# Substitutions in a minibinder against a NUMOD4 domain-containing protein

Target, from Lactobacillaceae: MVSDESTRLGLSEIWKDIKGYEGLYQVSSFGRVRSKRRRGAKGGILKLTLDKKNTDYFKIRLCKNNHYQAFFVHRLVAQAFIPNPNGYPQVNHKDEDRHNNFINNLEWCTNRYNSNYKNHNWKNSISQKGRKWVYQYSLFGDVIARYKTVSEAAEAMHGCSSNISHVVHGKGSTAYGYVWKYAD

Starting binder, 69 residues: MSFEAVLALARAQEEALRRLRRRYYRPLSKAQAEGDIARMAALQERTRRKRDFINAVYRELYRQLREAQ

The binder's two helices lie across a site made of target strands (Arg32, Leu50, Asp56, Phe58) and loops (Phe30, Leu48, Lys52 and the stretch from Asp95 to Phe102). All structures and binding outcomes here are computed rather than measured. Each step is compared with the parent sequence, the best design up to that point. Substituted positions always belong to the binder.

## Ala10→Asn

The prediction for Ala10→Asn is that binding is up, and the variant becomes the parent sequence. In helix 1, alanine only grazes target Leu139, Thr174 and Val179, and asparagine has no consistent partner. The binder shifts, and its Leu7 and Arg11 lose contacts in the same region. The contacts do not explain the gain.

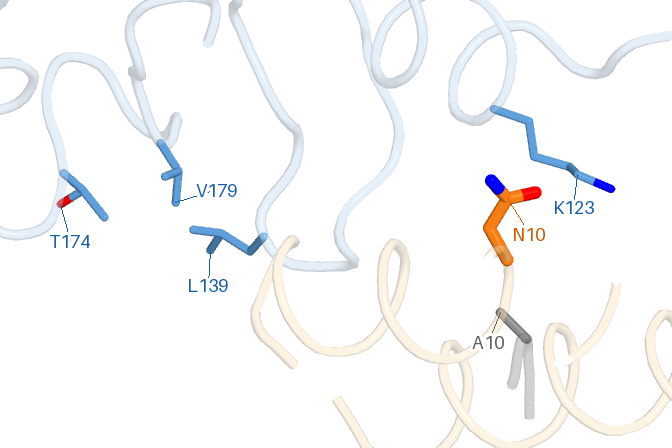
Ala10→Asn with target Lys123, Leu139, Thr174 and Val179; the old side chain is gray, the new one orange and target residues blue. Only one of the repeated predictions is pictured each time, with dashes for its possible hydrogen bonds; the text follows the consensus of the predictions, so the two can differ.

## Gln44→His

The Gln44→His variant is predicted to engage the target more strongly than the parent sequence, and is carried forward. Glutamine in helix 2 rests against target Asn100. Histidine adds a hydrogen bond to it and also reaches target Phe102, as does binder Ala41 after a shift in pose. A flat, polar ring plausibly suits these neighboring amide and aromatic side chains, despite contacts lost at binder Arg21 and Ser29.

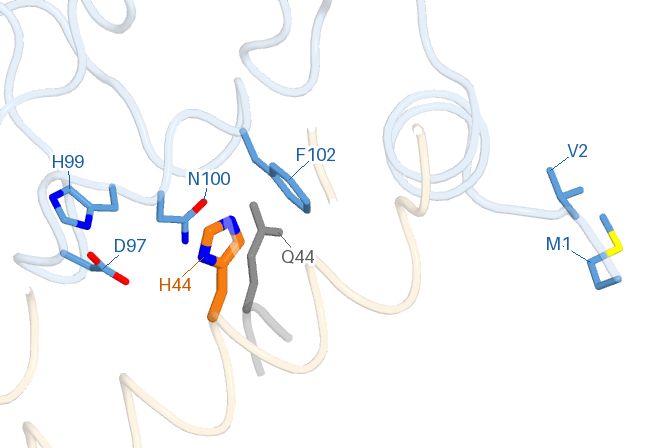
Gln44→His with target Asp97, His99, Asn100 and Phe102.

## Asn55→Arg

With Asn55→Arg, the binder likely ranks alongside the parent sequence, which stays unchanged. Asparagine in helix 2 brushes target Glu96, whereas arginine forms a salt bridge with it. The pose moves, bringing binder Asn10 to target Tyr178. The charge pair may only just repay the cost of shedding water and restraining a long side chain.

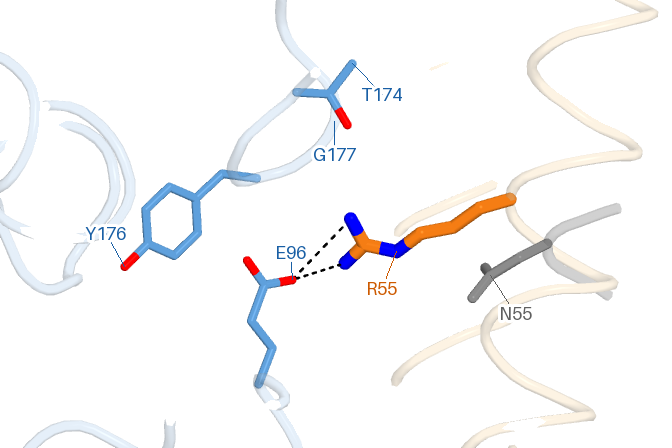
Asn55→Arg with target Glu96, Thr174, Tyr176 and Gly177.

## Glu14→Phe/Ala33→Gln

With Glu14→Phe/Ala33→Gln present, the binder's hold is expected to stay about the same, and neither substitution is kept. Glu14 has no regular partner in the parent sequence, and phenylalanine only skims target Phe140. At the end of helix 1, Ala33 lies at the fringe of target Arg32 and Ile45, while glutamine leans on Ile45 and hydrogen-bonds to its backbone. The separate effects are unknown.

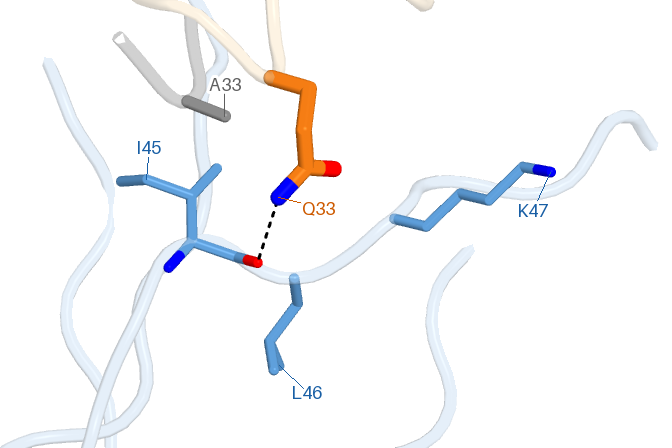
Ala33→Gln with target Ile45, Leu46 and Lys47.

## Met40→Ile

Following Met40→Ile, the modelled complex is less stable, so methionine stays. Both side chains sit against target Phe102 from helix 2, and the binder shifts. Isoleucine is shorter and branches next to the backbone, so it may fit the aromatic ring less well than flexible methionine does.

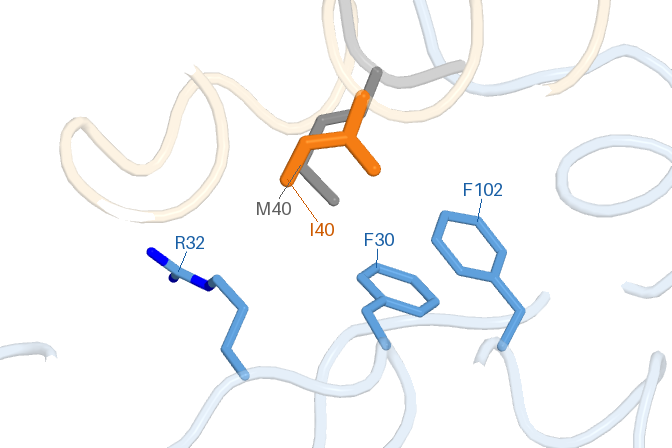
Met40→Ile with target Phe30, Arg32 and Phe102.

## Met40→Gly

For Met40→Gly, predicted binding is sharply down, and the substitution is dropped. The variant cannot be placed reliably on the target, so it has no contacts to compare. Glycine removes the side chain that meets target Phe102 and tends to destabilize helices; either effect could contribute.

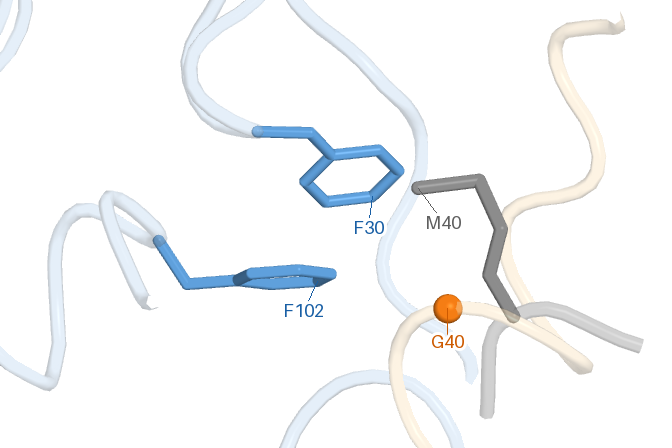
Met40→Gly with target Phe30 and Phe102.

## Arg51→Tyr

The Arg51→Tyr variant is computed to engage the target less strongly than the parent sequence, and is set aside. From helix 2, arginine forms a salt bridge and a backbone hydrogen bond with target Asp95 and lies along Glu96 and Asp97. Tyrosine keeps the packing but loses the bonds. This acidic loop seems to prefer a positive charge, and new contacts elsewhere in the shifted pose do not compensate.

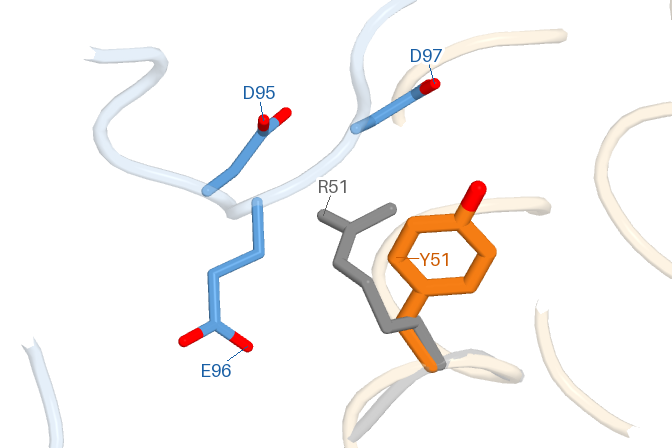
Arg51→Tyr with target Asp95, Glu96 and Asp97, the old binder laid onto the new pose.

## Gln69→Asp

Gln69→Asp likely leaves the binder level with the parent sequence, and is not adopted. The pose changes, but neither residue at the binder's C-terminus makes lasting contact with the target, which probably explains why the added charge matters little.

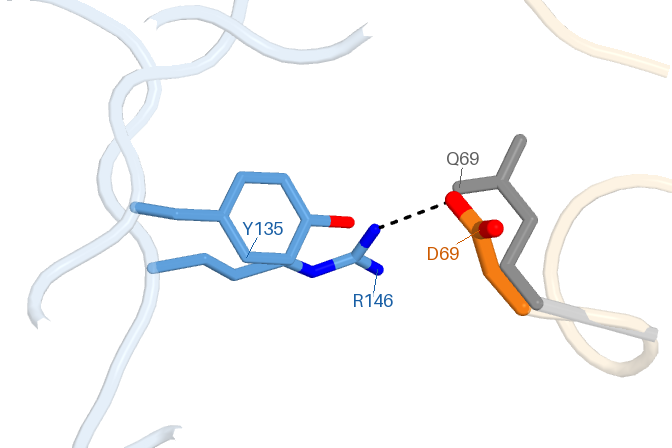
Gln69→Asp with target Tyr135 and Arg146, the old binder laid onto the new pose.

## Met40→Val

With Met40→Val in place, the binder's hold is expected to loosen, so the parent sequence stands. Valine still meets target Phe102, but neighboring binder Ala41 no longer does, and a new hydrogen bond from binder Thr47 to target Asp97 does not offset the change. Isoleucine, glycine and valine all have less reach and lower helix propensity than methionine, which may account for all three results.

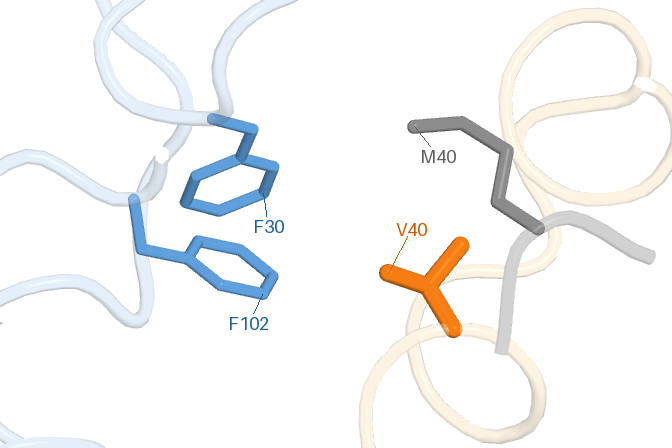
Met40→Val with target Phe30 and Phe102.

## Arg22→Leu/Met40→Ile

After Arg22→Leu/Met40→Ile, the complex is predicted to be less stable, and the pair is discarded. Arg22 in helix 1 hydrogen-bonds to the backbone of target Lys52 and forms a salt bridge with Asp56. Leucine can do neither and just brushes target Leu50, while binder Arg18 picks up a salt bridge to Asp56. Ile40 remains against target Phe102. Because Met40→Ile is unfavorable alone, the loss cannot be pinned on Arg22→Leu.

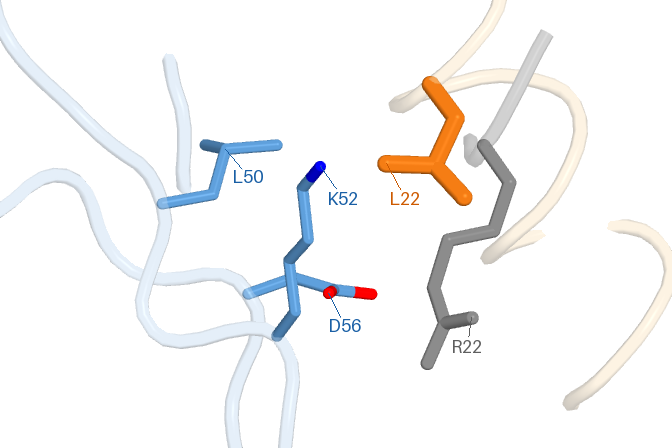
Arg22→Leu with target Leu50, Lys52 and Asp56.

## Arg21→Lys

The forecast for Arg21→Lys is that binding is down, so arginine is retained. In helix 1, it forms a salt bridge with target Asp56 and lies against Arg98 despite their like charges. Lysine makes only glancing contact with target Asp56, Glu96 and His99, and binder Gln32 loses its packing against target Arg32. Charge alone appears insufficient: arginine's reach and flat guanidinium group probably matter.

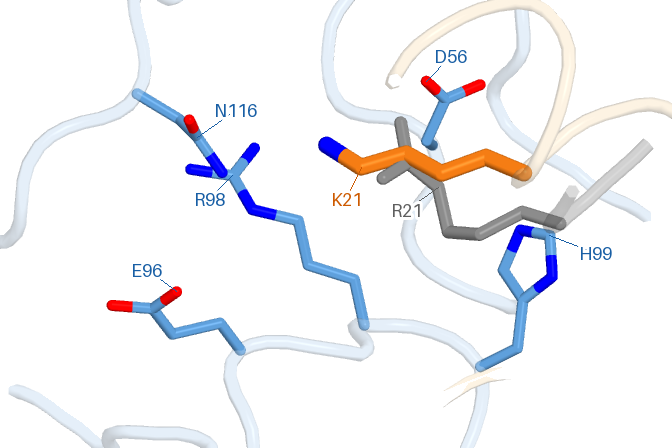
Arg21→Lys with target Asp56, Glu96, Arg98, His99 and Asn116.

## Arg18→Leu/Gln32→Ile

The Arg18→Leu/Gln32→Ile variant is predicted to engage the target more strongly than the parent sequence, and replaces it. Both positions are in helix 1. Arg18 hardly reaches target Asp56, whereas leucine rests against it. Ile32 keeps glutamine's backbone hydrogen bond to target Arg32 and its packing with Arg32 and Leu48, and adds Phe58. The pose adjusts, and binder Arg21 regains target His99. Better burial of the Leu48 and Phe58 patch is a plausible cause, but neither substitution is tested alone.

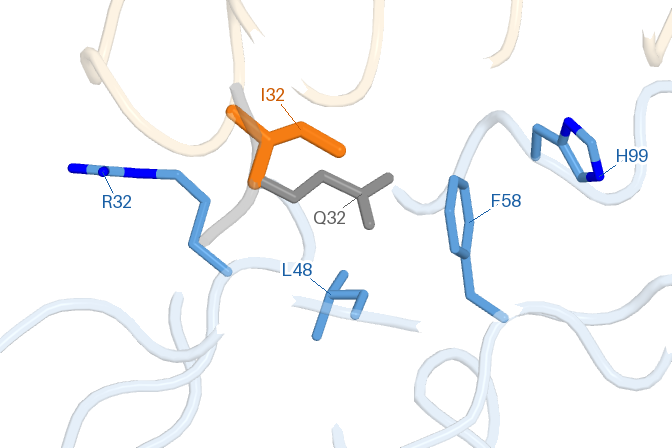
Gln32→Ile with target Arg32, Leu48, Phe58 and His99.

## Tyr62→Phe

With Tyr62→Phe, the binder likely ranks about even with the parent sequence, and tyrosine stays. Late in helix 2, tyrosine has no persistent contact, while phenylalanine settles against target Trp122 and Lys123 in a shifted pose. This patch may be too peripheral to add much.

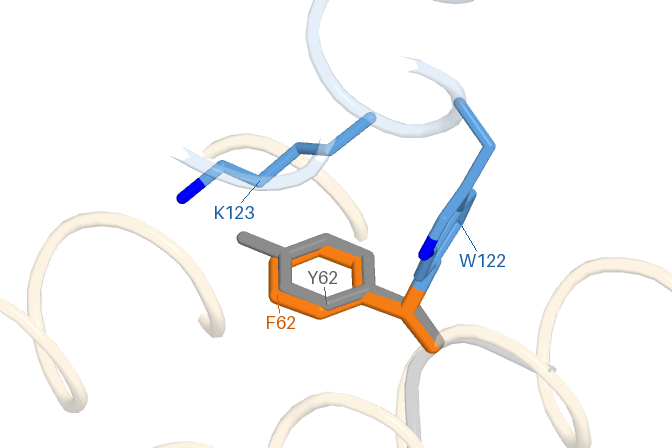
Tyr62→Phe with target Trp122 and Lys123, the old binder laid onto the new pose.

## Gln13→Glu/Asn55→Arg

Given Gln13→Glu/Asn55→Arg, the predicted hold is essentially unchanged, and neither is carried forward. Gln13 in helix 1 lacks a stable partner, whereas glutamate forms a salt bridge with target Lys123. Arg55 again turns a slight contact with target Glu96 into a salt bridge, but also comes near the like-charged Lys123. As with Asn55→Arg alone, extra charge pairing brings no clear benefit.

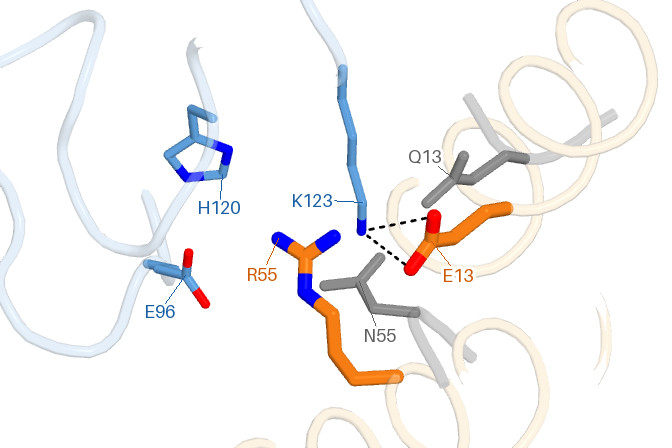
Gln13→Glu/Asn55→Arg with target Glu96, His120 and Lys123.

## Ala33→Asp

Following Ala33→Asp, the modelled complex is about equally stable, and alanine is kept. Aspartate trades faint contacts with target Arg32 and Ile45 for a salt bridge with Lys47. As the binder moves, its Ser29 gains a hydrogen bond to Lys47 and its Tyr25 loses one to the backbone of target Leu48. These changes may cancel.

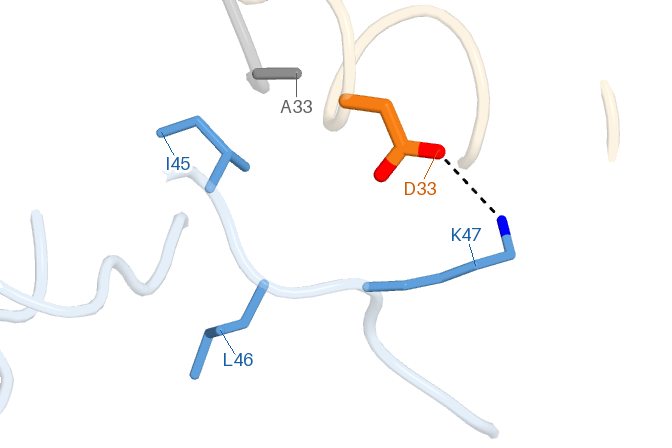
Ala33→Asp with target Ile45, Leu46 and Lys47.

## The final design

The best design carries Ala10→Asn/Arg18→Leu/Gln32→Ile/Gln44→His. It is predicted to bind far better than the starting binder, with a confidently modelled interface.

Final sequence: MSFEAVLALNRAQEEALLRLRRRYYRPLSKAIAEGDIARMAALHERTRRKRDFINAVYRELYRQLREAQ

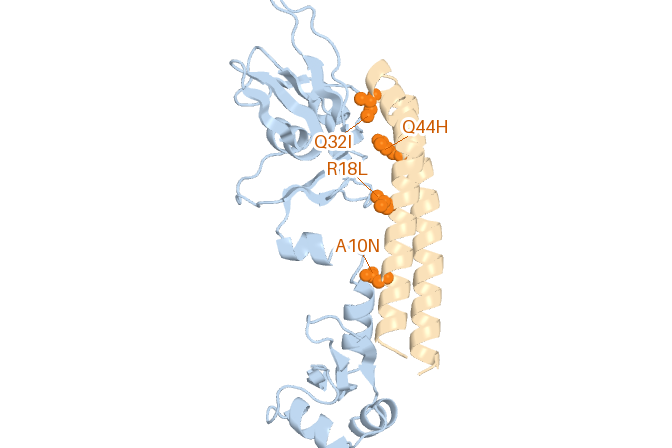
The whole final complex, with the target pale blue, the binder pale orange and side chains that differ from the start as orange spheres.

## What the target wants from a binder

On helix 1, the predictions favor arginine at position 21, facing target Asp56, Arg98 and His99. Binder Arg22 also pairs with Asp56, though its own contribution is not isolated. Binder Tyr25, Leu28 and Ile32 cover the hydrophobic surface around target Leu48, Leu50 and Phe58. Nonpolar residues at binder positions 18 and 32 are favored as a pair.

On helix 2, the predictions favor a long, unbranched methionine at 40 against target Phe102, flanked by binder Ile37 on target Phe30 and binder Ala41 on Phe102. Histidine at 44 supplies both packing and a hydrogen bond to target Asn100. Arginine is preferred to tyrosine at 51, beside the acidic loop, although it only lies against target Glu96 in the final model. Asparagine is favored at binder position 10 without an evident contact to explain it.

The predictions argue against glycine or β-branched residues at binder position 40, lysine at 21 and tyrosine at 51. New salt bridges or packing at the margins, from binder positions 13, 33, 55 and 62, give no clear predicted gain in the variants tried.